Target, Ribosome-binding factor A from Spirochaetaceae (possibly one domain of it): MDETRHARLESRILQELSTMLMKGEIKDHRVDTLVSFSYIKLAKDAATARIGVSTILDNKNHAARAVEGLNSAAGYLQGRLGKLLKTRTAPLLHFVEDHSLKEAQDVISTIDAAVRADQQLSGGTSPGQKDHDQRDPAAEQTSGD

Starting binder, a 64-residue minibinder: SEEERLIREYNAVSDAFHPVFHELKERLKRPDDDPENKRIIRMLAEEIKENLEKLKELKKELQQ

In silico complex, binder last:
Amino acid sequence: MDETRHARLESRILQELSTMLMKGEIKDHRVDTLVSFSYIKLAKDAATARIGVSTILDNKNHAARAVEGLNSAAGYLQGRLGKLLKTRTAPLLHFVEDHSLKEAQDVISTIDAAVRADQQLSGGTSPGQKDHDQRDPAAEQTSGD
Amino acid sequence: SEEERLIREYNAVSDAFHPVFHELKERLKRPDDDPENKRIIRMLAEEIKENLEKLKELKKELQQ
């Protein structure tokens, strides 16, 4: 399958699953309308799809419970997708927690710390600035964190 | 309903967030000596901060 068809299939699967979720067609008490699908990774052979699950609530058990419910319904959802896509070979669905928002917060914190370290170094340390190759050991210890 | 509208808005912001965060991660892999790349990284980080703040506000509205 070429890259364009692969990407279109990914988008179509994610759209259909999101529609089923919003319509309340996933019958499991652990899955509600505060659950969302944030990404899809479809295998190159289209045999499997990994779908990221996030929740709007900041309850650490909510996403884990939703993933359990979604995986218990995976066979049903695969069958529904087969009918919607008009294929007998809909991918196997694997739902996992999406941690990208937490990852983004950590990355942002790292970038902010590096920016503050740069501002502190440029604003407060330059007795040897005429020496181009002089390296401050403290500056080397603060880089890259 | 109002709840459905807030959920749709949350999901729209979340969907816009993912490609920006993907680009930020790709930019962070480049050598750290390109001033233009550093400028773009800070720009993307600022956009991500705004997205995260909006998602936080929408979560608060949905929990009321």

Every structure and every effect on binding described here is the output of a prediction model, not the result of a laboratory test.

## Step 1: A45K, N51Y, L52I

Problem: The starting design is the running best. Three mutations fall on its helix 2: A45K adds a charge, N51Y adds an aromatic ring, and L52I swaps one greasy side chain for another. What happens to binding?

Solution: Predicted binding is unchanged, so the running best stays. A45 touches the target's I111; K45 keeps that, reaches I108 and forms a salt bridge with the target's D112. Position 51 has no lasting contact before or after. I52 keeps L52's contact with Q105 and adds A104. Lysine's charge probably suits D112, yet the ranking shows no gain.

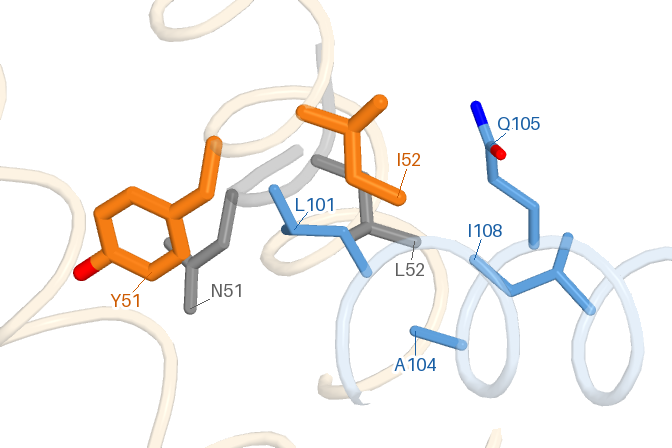
L52I and N51Y near the target's L101, A104, Q105 and I108, with the old side chains gray, the new ones orange and the target's residues blue. Throughout, dashed lines are the polar contacts of just the one model drawn; the description keeps to bonds found in a majority of the models.

## Step 2: I7A, R42F, L52F

Problem: On helix 1, I7A trims a side chain. On helix 2, R42F replaces a charge with a ring, and L52F enlarges a greasy residue. Does the running best gain or lose?

Solution: The trio is predicted to bind far worse and is dropped. I7 rests against the target's M22 and T33, while A7 reaches neither, probably because it is too small. R42 loses its contact with V115 and its salt bridge with D118. F52 still meets Q105. Elsewhere, H18 loses its hydrogen bond to D98 and L55 its contact with L101. The three mutations can't be separated.

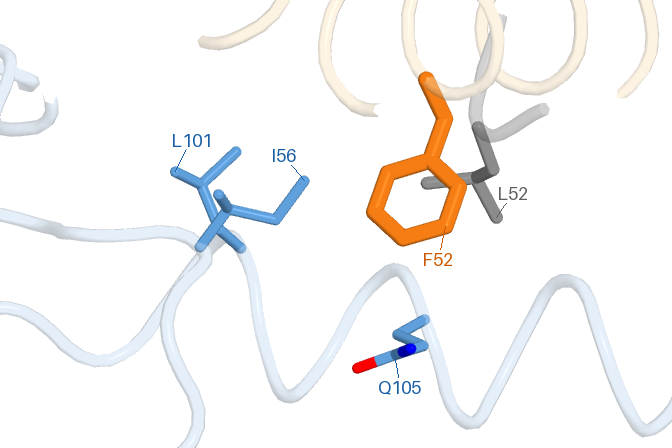
L52F beside the target's I56, L101 and Q105.

## Step 3: K49H, Q63W

Problem: Both mutations are on helix 2. K49H gives up a long, charged side chain, and Q63W brings in a large aromatic one. How does the pair rank?

Solution: It ranks worse than the running best, which stays. K49 lies along the target's I108 and pairs with D112; H49 does neither. W63 also loses Q63's contact with L57, despite its size. H18 gains a hydrogen bond to the backbone of S38, which doesn't rescue the pair. The lost charge pairing with D112 may be part of the cost.

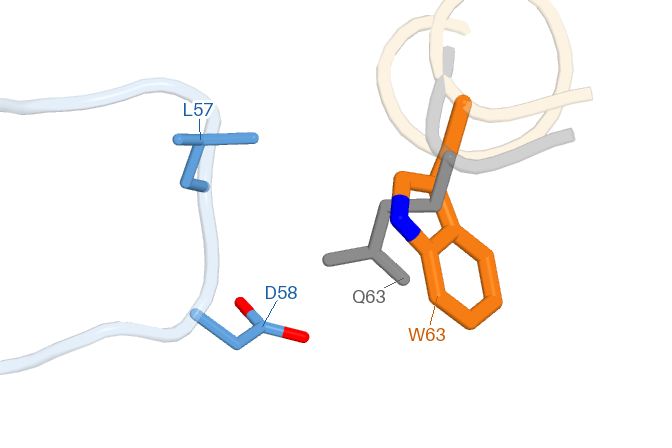
Q63W near the target's L57 and D58.

## Step 4: L55W, K59L

Problem: Further along helix 2, L55W makes a greasy residue bulkier and K59L turns a charged one greasy. Is more hydrophobic surface an advantage here?

Solution: Not in this pairing: predicted binding is reduced, and the mutations aren't kept. W55 holds L55's contact with the target's L101 and adds S36. L59 trades I56 for L34. The whole binder shifts, and F17 loses S100, H18 its hydrogen bond to D98, and L62 its contact with I56. Tryptophan's bulk may contribute to the shift, but K59L came with it.

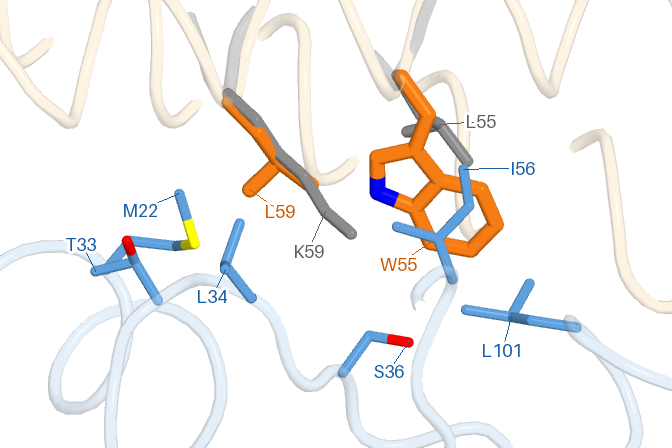
K59L and L55W, with the old binder laid onto the new pose, near the target's M22, T33, L34, S36, I56 and L101.

## Step 5: I7F, R8I, K49N

Problem: Two neighbors on helix 1 change, I7F to a larger ring and R8I from charged to greasy, while K49N shortens a helix 2 side chain and removes its charge. What does the model make of them?

Solution: They are predicted to be harmful together, and the running best stands. F7 leaves the target's M22 and T33 and settles against S18 instead. Position 8 has no lasting contact either way. N49 keeps only a faint touch on I108 and loses the salt bridge with D112, as expected for an uncharged side chain.

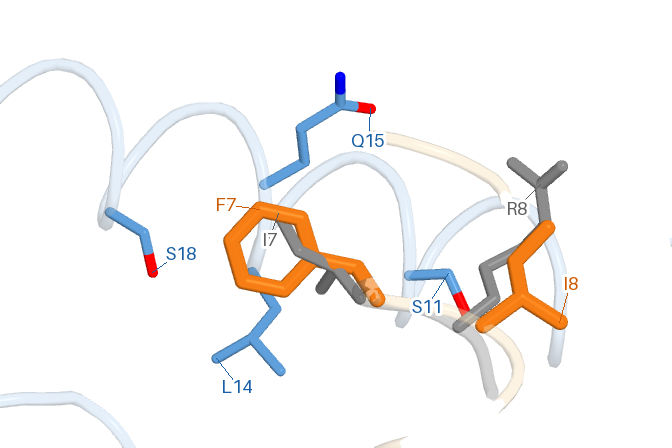
I7F and R8I, with the old binder laid onto the new pose, near the target's S11, L14, Q15 and S18.

## Step 6: L28M, L52A

Problem: L28M, on helix 1, exchanges one greasy side chain for a more flexible one. L52A, on helix 2, cuts a side chain short. Where does this leave the design?

Solution: It ranks worse, so neither mutation carries forward. M28 keeps L28's contact with the target's I111 and adds V107. A52 loses Q105 and only grazes L101. The contacts point toward the shortened side chain as the likelier weakness, though the two were not tried apart.

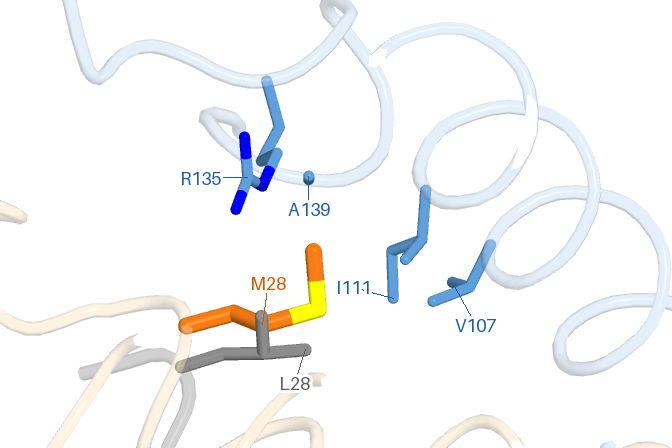
L28M near the target's V107, I111, R135 and A139.

## Step 7: N11G, A45Y, K59R

Problem: N11G removes a side chain on helix 1. On helix 2, A45Y adds a large ring, and K59R keeps the positive charge in a different shape. Can the running best absorb all three?

Solution: It is predicted to bind far worse, and the changes are dropped. In the running best, N11 lightly touches the target's S36, A45 meets I111 and K59 meets I56. For the variant, the model can't place the binder reliably, so its contacts can't be read and don't explain which mutation matters.

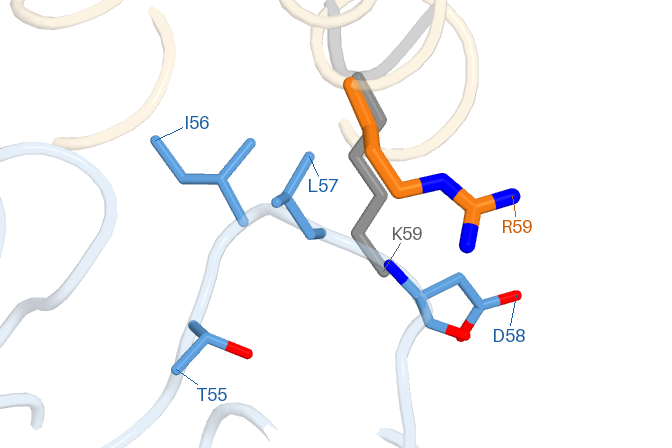
K59R, with the variant laid onto the earlier design's pose, near the target's T55, I56, L57 and D58.

## Step 8: E4M, K59R

Problem: E4M replaces a negative charge on helix 1 with a greasy side chain, and K59R appears again on helix 2, in different company. Does the outcome differ this time?

Solution: It does: the pair is predicted to be helpful and becomes the running best. M4 gains a light touch on the target's M22 where E4 had nothing lasting. R59 keeps K59's contact with I56, adds D58, and its side chain hydrogen-bonds to the backbone of I56. Arginine's positive charge probably suits the acidic D58, but E4M may share the credit.

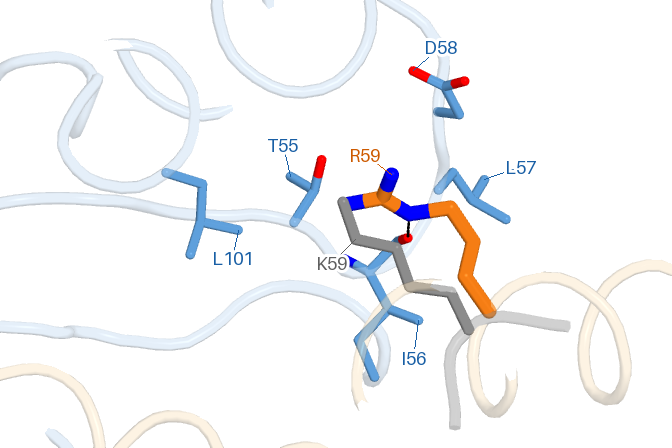
K59R near the target's T55, I56, L57, D58 and L101.

## Step 9: F17Y, F21Y

Problem: Two phenylalanines on helix 1 each gain a hydroxyl group, as F17Y and F21Y. How much can so small a change matter?

Solution: A great deal: predicted binding is sharply reduced, and the running best stays. Y17 hydrogen-bonds to the backbone of the target's S100 and keeps L101 and A104. Y21 keeps S100 and A104 but loses E103 and V107. H18's hydrogen bond to D98 and K25's salt bridge with E103 also vanish, and the binder's E46 now sits near D112, negative beside negative. The added polarity may fit this greasy patch poorly.

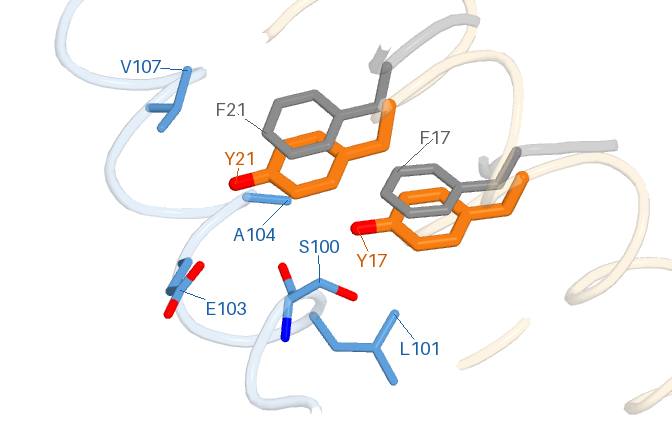
F21Y and F17Y near the target's S100, L101, E103, A104 and V107.

## Step 10: Y10S, R59N, L62F

Problem: Y10S shrinks a helix 1 aromatic, R59N shortens the arginine on helix 2, and L62F enlarges a greasy residue near that helix's end. Do the changes balance out?

Solution: They don't; the variant ranks worse and is set aside. Y10 and R59 both lean on the target's I56. S10 just brushes it, and N59 touches I56, L57 and D58 only weakly, without the hydrogen bond. F62 does broaden L62's contact from I56 to L34 and L57 as well. The two smaller side chains probably give up more than the larger one gains.

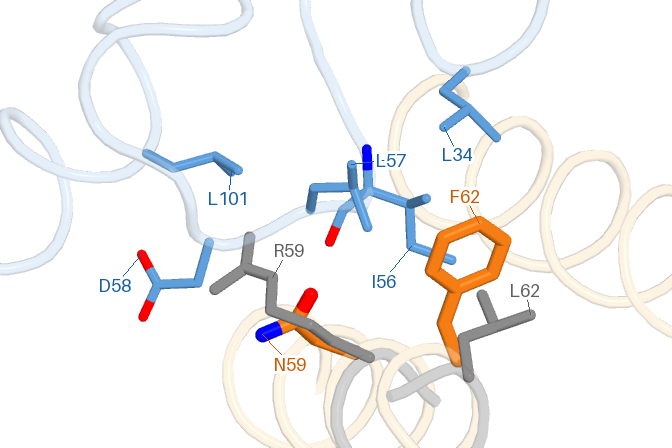
R59N and L62F near the target's L34, I56, L57, D58 and L101.

## Step 11: F17W, F21R

Problem: The same two helix 1 phenylalanines change again, F17W to a larger ring and F21R to a long, charged side chain. What follows?

Solution: The pair is predicted to be very harmful, and the running best holds. The binder takes up a different pose. F17's contacts with the target's S100, L101 and A104 give way to S38 alone for W17. R21 leaves S100, E103, A104 and V107, lies against Y39 and forms a salt bridge with D98. That new charge pairing evidently doesn't make up for the rest.

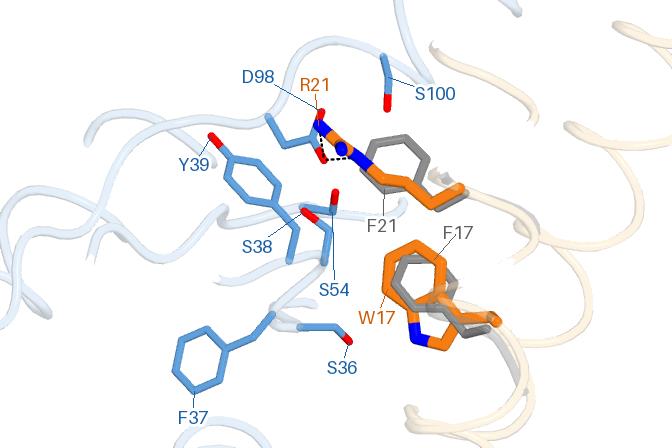
F21R and F17W, with the old binder laid onto the new pose, near the target's S36, F37, S38, Y39, S54, D98 and S100.

## Step 12: I7V, K49Q, R59Y

Problem: I7V trims a greasy helix 1 residue slightly. On helix 2, K49Q removes a charge, and R59Y trades a charge for a ring. Is this gentler set tolerated?

Solution: Predicted binding is reduced, and nothing is kept. I7 touches the target's L34 and I56 in this running best; V7 meets M22 instead. Q49 keeps I108 but, being uncharged, loses the salt bridge with D112. Y59 swaps I56 and D58 for L34 and L57. The pose shifts: Y10 and S14 gain contacts with L34 and S36, while H18 loses D98, L55 loses L101 and L62 loses I56.

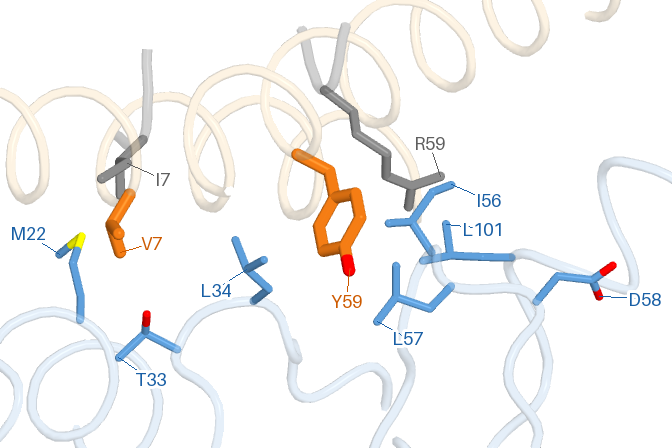
R59Y and I7V near the target's M22, T33, L34, I56, L57, D58 and L101.

## Step 13: S14L, D15V, E46N

Problem: Neighbors on helix 1 turn greasy, S14L from polar and D15V from charged, while E46N removes a negative charge on helix 2. What is the effect?

Solution: The trio ranks far better and becomes the running best. S14 and D15 had no lasting contact. L14 now meets the target's S38 and L101, V15 meets S38, and H18 adds Y39. Position 46 touches nothing steadily before or after. The new greasy contacts are the likeliest reason, though the mutations were not tested singly.

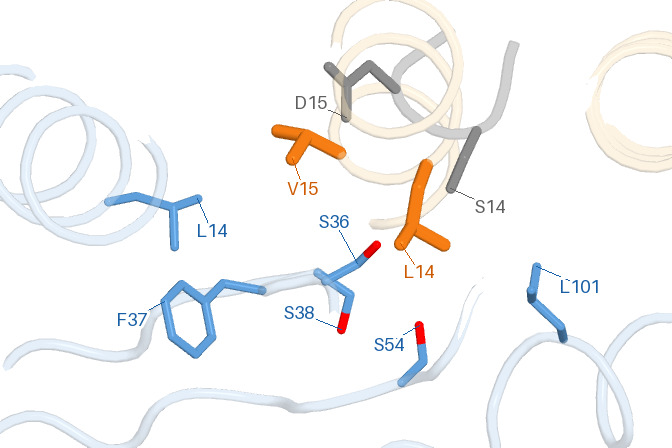
S14L and D15V near the target's L14, S36, F37, S38, S54 and L101.

## Step 14: E3R, K38R, I48T

Problem: E3R reverses a charge at the start of helix 1. On helix 2, K38R preserves one, and I48T makes a greasy residue smaller and more polar. Which way does the ranking move?

Solution: It hardly moves: the set is predicted to be harmless, and the running best stays. R3 grazes the target's L34, R38 forms a salt bridge with D118, and T48 keeps I48's contact with I108. K25 now touches E103 and L52 reaches L101, but R59 loses its hydrogen bond to I56. Gains and losses may cancel.

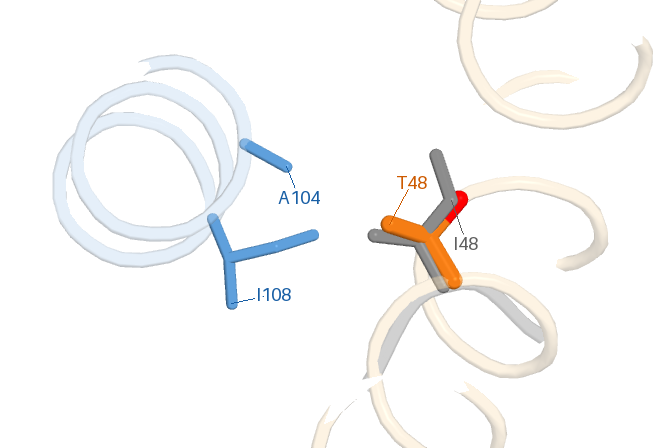
I48T near the target's A104 and I108.

## Step 15: N11S, F17M, L52D

Problem: On helix 1, N11S shortens a polar side chain and F17M replaces a ring with a flexible chain. On helix 2, L52D puts a charge where a greasy residue was. Can the design carry them?

Solution: It is predicted to bind far worse, and the running best remains. S11 keeps N11's hydrogen bond to the target's S36. M17 holds L101 but loses S100 and A104. D52 hydrogen-bonds to Q105 yet gives up A104, and L14 loses L101. Losing the ring and gaining a charge both probably weaken the greasy contact.

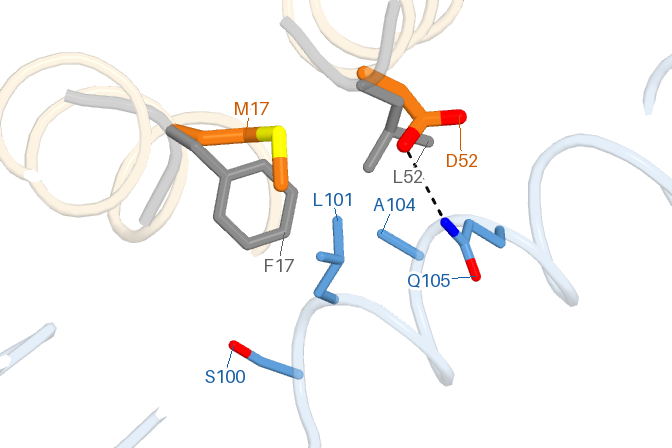
L52D and F17M near the target's S100, L101, A104 and Q105.

## Step 16: I7Y, L24F

Problem: Two greasy helix 1 residues become aromatic, I7Y and L24F. Is there room for the rings?

Solution: The pair ranks worse, and the running best is kept. Y7 holds I7's contact with the target's T33 but exchanges I56 for M22. F24 moves from I111 to V107, where F21 loses its own contact. R59's hydrogen bond to I56 is gone too. The larger rings may crowd their neighbors.

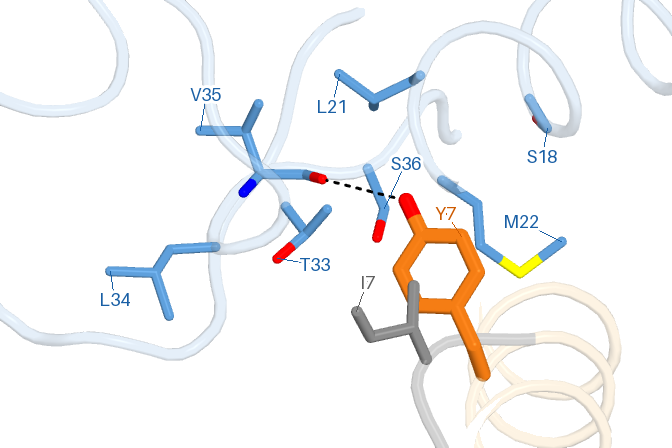
I7Y near the target's S18, L21, M22, T33, L34, V35 and S36.

## What this target wants

The best design overall is the one from step 13, with E4M, S14L, D15V, E46N and K59R. It is predicted to bind far better than the start.

Final binder: SEEMRLIREYNAVLVAFHPVFHELKERLKRPDDDPENKRIIRMLANEIKENLEKLKELRKELQQ

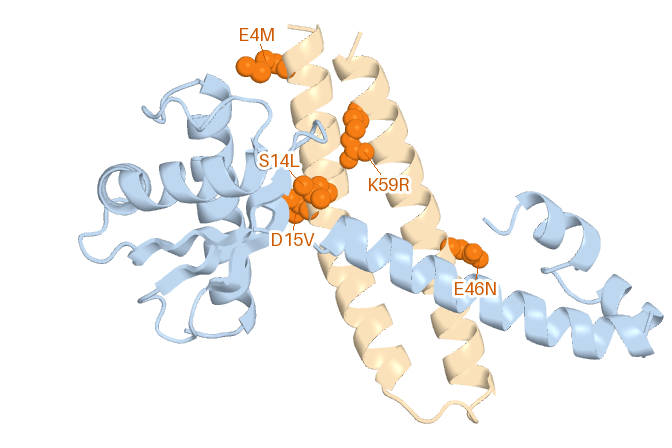
The whole final complex, with the target pale blue, the binder pale orange and the side chains that differ from the start as orange spheres.

The predictions favor a greasy stripe along helix 1. Keep phenylalanine at 17 and 21, against the target's S100, L101 and A104: every replacement tried there came out far worse, though always in company. Keep isoleucine at 7, where smaller, larger and aromatic stand-ins all sat in weaker designs. Leucine at 14 and valine at 15 look favorable over S38, with L14 also reaching L101.

On helix 2, a lysine at 49 suits the acidic D112; each uncharged substitute lost that salt bridge and ranked worse. Arginine at 59 fits beside I56 and D58, although K59R also appeared in one failed set. Position 52 accepts leucine or isoleucine, while alanine, phenylalanine and aspartate all appeared in weaker sets.

Avoid adding polarity or charge at the helix 1 phenylalanines, shrinking the greasy contacts, or assuming that a bigger ring grips better. Most mutations were tried together, so these are leanings, not proofs.